# Mutating a nanobody against a Hymenobacter immunity protein 35 domain

Target, an Immunity protein 35 domain-containing protein from Hymenobacter: MIYLLTVEEAIRLAREWVRHHSSSLTGELMLIEEETVTRPYSWFFYYNSKQFLATQDFDYALAGNAPILVDKRGHVHVTGTAHASEHYVAEFDAQYQRGDLLS

Starting nanobody: QVQLVESGGGLVQAGGSLRLSCAASERISSTYTMGWFRQAPGKEREFVAAISSGGRIIDYADSVKGRFTISRDNNKNTISLQMNSLKPEDTAVYYCAAIEVGPRGRLGNTVAHWGQGTQVTVSS

The site centred on the target loop from F58 to N65, flanked by L25, T26 and E35. The binder's CDR2 surrounded target D59 with hydrogen bonds and met Y60 and L62, while CDR3 reached F52, F58, N65 and E35.

All structures and binding outcomes here were computed, not measured. Numbering is sequential along each chain, with no antibody scheme, and mutations always refer to the binder. The starting nanobody was the first running best.

## S52D

The S52D variant's predicted affinity sank far below the running best. In CDR2, S52 had hydrogen bonded to both the side chain and backbone of target D59. The variant could not be placed reliably, but aspartate probably removed a donor and set one negative charge against another.

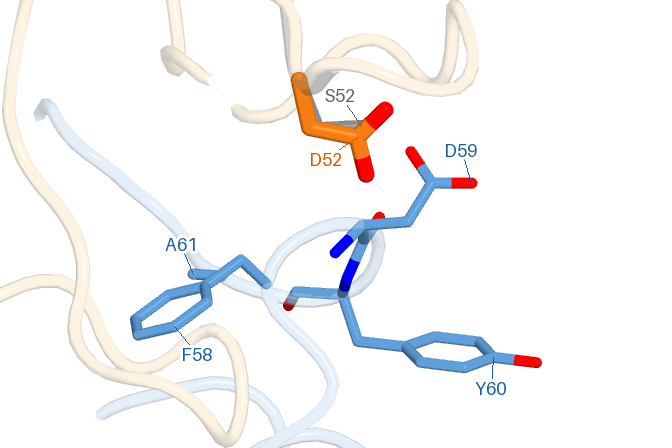
S52D overlaid on the earlier pose near target F58, D59 and Y60, with the old side chain gray, the new one orange and target residues blue. Only one of the repeated predictions is pictured each time, with dashes for its possible hydrogen bonds; the text counts only contacts that most of the models share.

## R56L and V101I

Carrying R56L and V101I, the binder was essentially unchanged in predicted binding. Leucine in CDR2 still touched target D59 and Y60 but lost arginine's salt bridge and hydrogen bonds. In CDR3, isoleucine kept target A61 and exchanged F52 and F58 for A63. Either both changes mattered little or they offset each other.

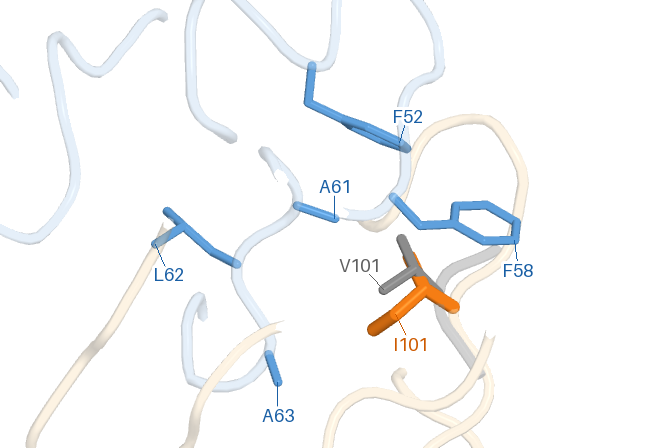
V101I with target F52, F58, A61 and A63.

## I57F

With I57F, modelled binding came out weaker than for the running best. I57 of CDR2 had nestled against target T26, Y60 and L62. No dependable pose emerged, though a rigid aromatic ring may have been too bulky for that space.

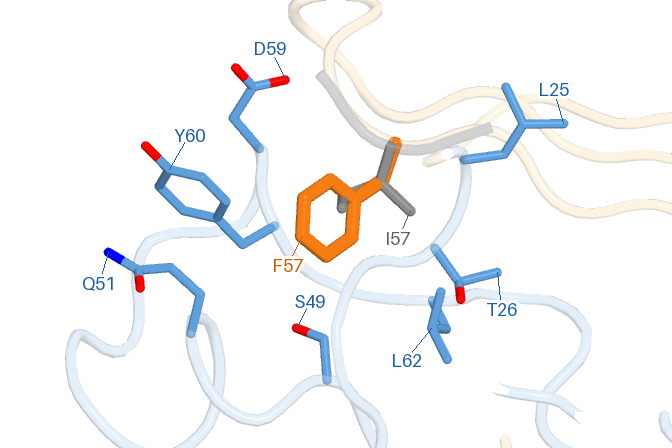
I57F with target T26, Y60 and L62.

## S53W

The S53W variant was predicted to bind about as well as the running best. Serine at this CDR2 position had only grazed target F58 and D59, and tryptophan merely brushed D59, so its large surface apparently went unused. Binder R56 lost its backbone hydrogen bond to target D59.

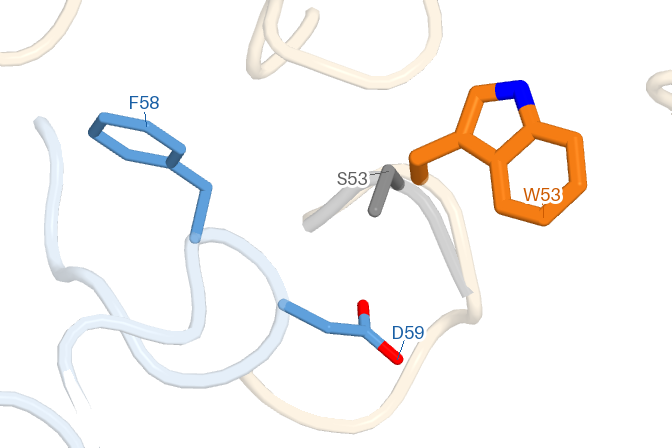
S53W beside target F58 and D59.

## N109T

With N109T in place, binding was expected to stay level with the running best. This CDR3 position traded a hydrogen bond to target N65 for one to the backbone of A63, plausibly an even exchange. Elsewhere, binder R56 gained a salt bridge with target D57, and binder D59 reached target T26.

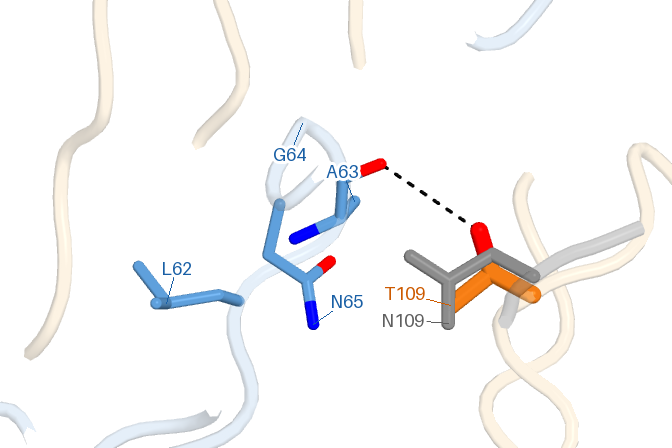
N109T near target A63, G64 and N65.

## I57F and G102S

The affinity of the I57F and G102S variant was predicted to fall below the running best. G102 in CDR3 had only skimmed target F52, and the variant's placement was uncertain. Since I57F alone had fared similarly, phenylalanine could account for the loss, with no sign that serine compensated.

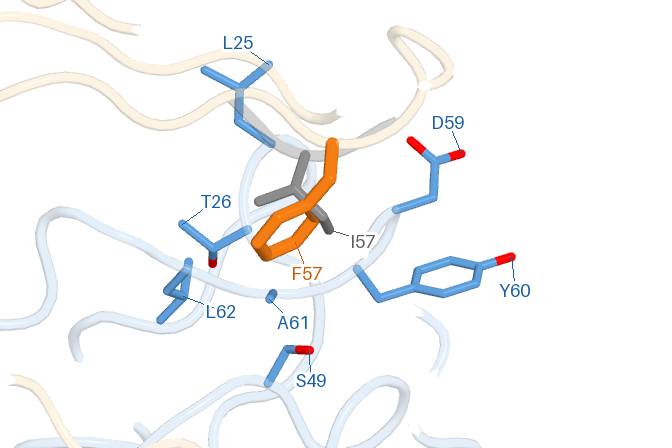
I57F in the double mutant, with target T26, Y60 and L62.

## T33D

Carrying T33D, the binder was severely impaired in predicted binding. T33 of CDR1 had rested against the small, nonpolar target A63. The model gave no trustworthy pose, but burying a carboxylate there without a partner would probably be costly.

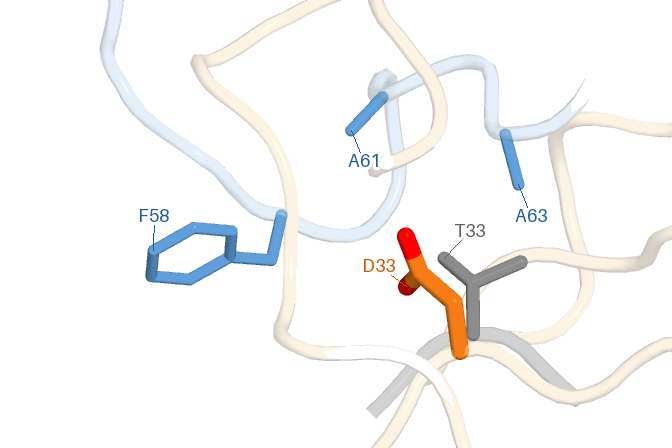
T33D overlaid on the earlier pose, with target F58, A61 and A63.

## D59E

With D59E, computed binding came out stronger than for the running best. The binder's CDR2 aspartate had touched target L62 and hydrogen bonded to the backbone of G64. Glutamate kept both and added contact with A63, including a hydrogen bond to its backbone. The extra methylene probably brought the carboxylate within better reach of the loop's amides. This design became the running best.

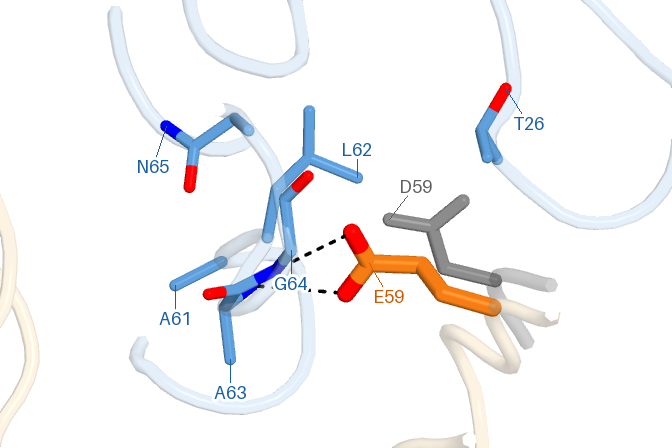
Binder D59E with target L62, A63 and G64.

## N109Y

The N109Y variant was predicted to be a weaker binder than the running best. N109 had by then been hydrogen bonding to target N65 and the backbone of L62 and A63. Tyrosine instead lay against A63 and T81 and bonded to the T81 backbone, while framework contacts near target A82 shifted. As threonine had been tolerated, a compact polar residue bonding to the central loop seemed to suit this position.

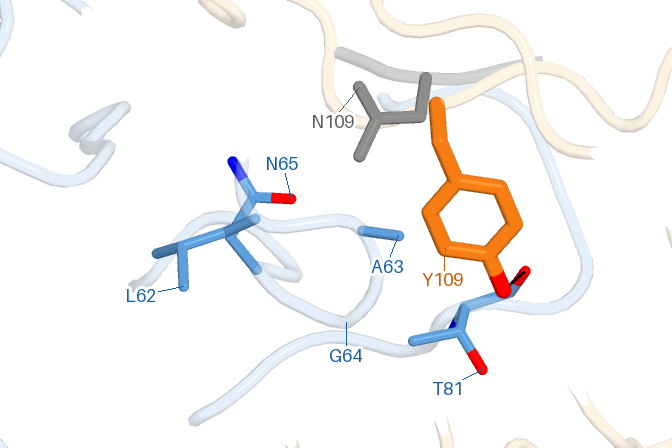
N109Y with target L62, A63, N65 and T81.

## R56A and I58K

Once R56A and I58K were introduced into CDR2, binding was expected to remain about level with the running best. Alanine gave up the salt bridge to target D59 and the hydrogen bond to Y60 but still touched both, again suggesting that arginine was dispensable. Position 58 bonded to target L25 backbone to backbone, which lysine could also do. Binder I57 lost contact with target L62.

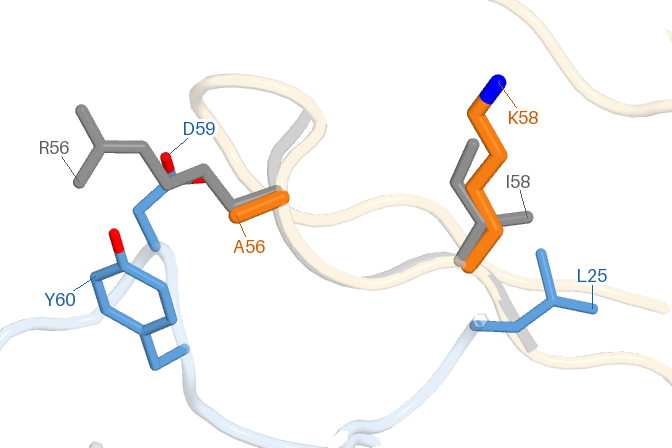
R56A and I58K with target L25, D59 and Y60.

## S52L and E59M

Predicted affinity for the S52L and E59M variant dropped far below the running best, and its position on the target was unresolved. Leucine could not reproduce serine's hydrogen bonding to target D59, and methionine was a poor substitute for glutamate as an acceptor at A63 and G64. Either change, or both, could have been responsible.

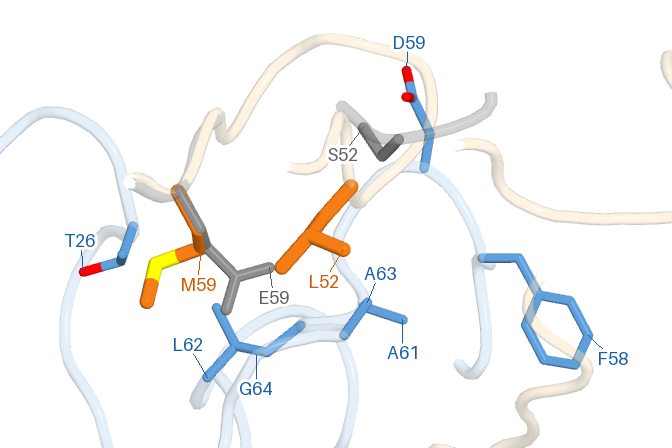
S52L and E59M overlaid on the earlier pose, with target D59, L62, A63 and G64.

## A50W and I57N

Carrying A50W and I57N in CDR2, the binder was greatly impaired in modelled binding and had no reliable pose. A50 had lain just within reach of target A63, perhaps leaving too little room for tryptophan. Asparagine put a polar group where isoleucine had met target T26, Y60 and L62. The two effects could not be separated.

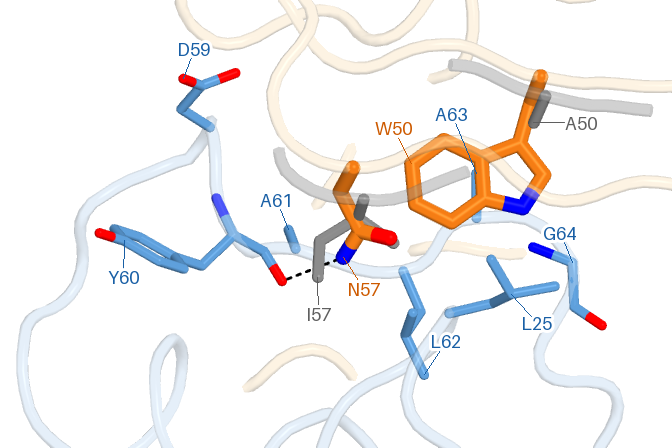
A50W and I57N with target Y60, L62 and A63.

## I57L

With I57L, predicted binding came out stronger than for the running best. Leucine touched the same target residues, T26, Y60 and L62, so its own contacts did not explain the gain. Its different branching may have let the binder settle better: binder I58 gained contact with target L25, and framework E44 moved away from the like-charged target E91 to meet A82 and Y88. Binder T33 and F37 lost contacts with target A63 and A82, respectively. I57L was carried forward alongside D59E.

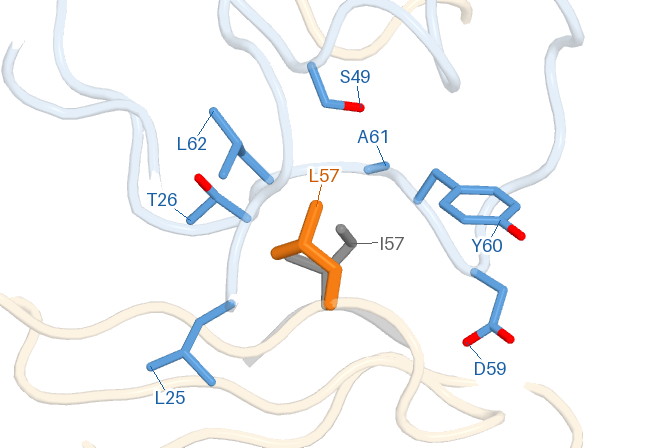
I57L with target T26, Y60 and L62.

## R56S and G105K

The R56S and G105K variant was computed to be a stronger binder than the running best. Serine replaced the salt bridge to target D59 with a hydrogen bond and stayed against Y60. In CDR3, glycine had only brushed target N48, F52 and N65, whereas lysine lay against I32, presumably through its aliphatic stem. Neighbouring binder R106 shifted from target I32 to Y46. Neither mutation was tested alone, and both were kept in the new running best.

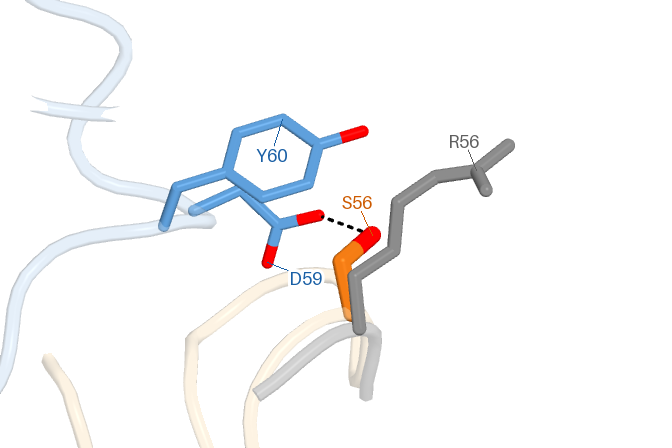
R56S beside target D59 and Y60.

## T33K

With T33K added, binding was expected to decrease relative to the running best. Like threonine in this design, lysine touched target A63, and it added a hydrogen bond to the A61 backbone. Nearby, binder contacts with target D59, A63 and G64 rearranged. Together with T33D, this suggested that the position disfavoured charge of either sign, even when a new hydrogen bond formed.

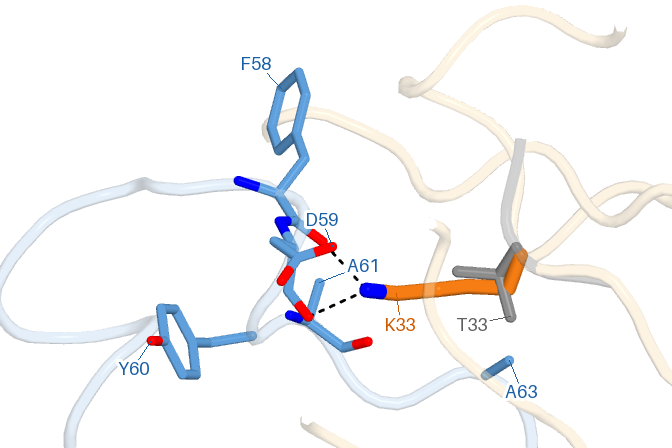
T33K with target A61 and A63.

## G54N and R104H

The predicted affinity of the G54N and R104H variant stayed level with the running best. Asparagine in CDR2 kept the backbone hydrogen bond to target D59 and added one from its side chain. Binder S53 also gained a bond to that aspartate, but S52, G55 and S56 lost bonds to it, so the network seemed mainly to have been reshuffled. Neither arginine nor histidine at CDR3 position 104 touched the target consistently.

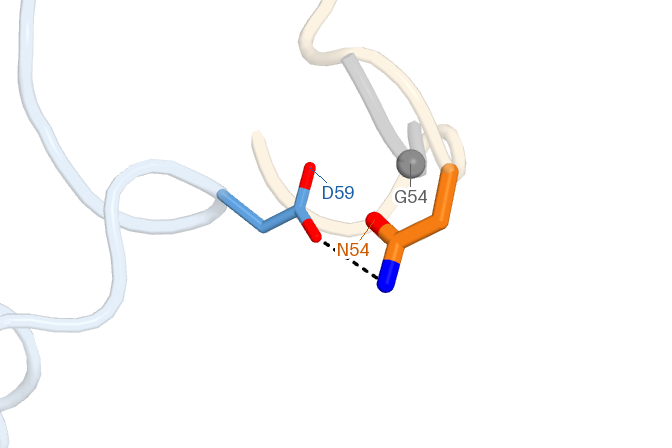
G54N beside target D59.

## The final design

The best design overall carried R56S, L57 from I57L, E59 from D59E, and G105K. It was predicted to bind far better than the starting nanobody, with moderate confidence in the modelled interface.

Final sequence: QVQLVESGGGLVQAGGSLRLSCAASERISSTYTMGWFRQAPGKEREFVAAISSGGSLIEYADSVKGRFTISRDNNKNTISLQMNSLKPEDTAVYYCAAIEVGPRKRLGNTVAHWGQGTQVTVSS

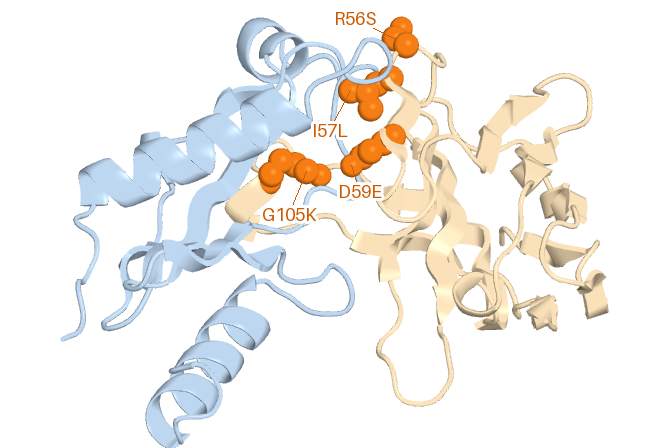
The final complex, with the target pale blue, the binder pale orange and side chains that differ from the start as orange spheres.

## What this target wants from a binder

The predictions favoured a close CDR2 fit to the target loop from D59 to G64. Target D59 was best served by small hydrogen bond donors, namely binder S52 and S56 and the backbone of G54 and G55, and a salt bridge from position 56 appeared unnecessary. Leucine at binder position 57 suited the patch formed by target T26, Y60 and L62. Glutamate at binder position 59 reached the backbone of target A63 and G64.

Around that core, the models favoured a small, uncharged residue at binder position 33 and a compact polar one at 109. Binder V101 covered target F58, A61 and A63, and R106 paired with target E35. K105 against target I32 appeared helpful only in a design that also carried R56S. Binder positions 53, 54, 58 and 104 accepted the substitutions tried, mostly in pairs, without predicted gain.

The predictions argued against an acid at binder position 52, either charge at 33, and aromatic rings at 57 or 109. They also disfavoured S52L with E59M and A50W with I57N, though only as pairs.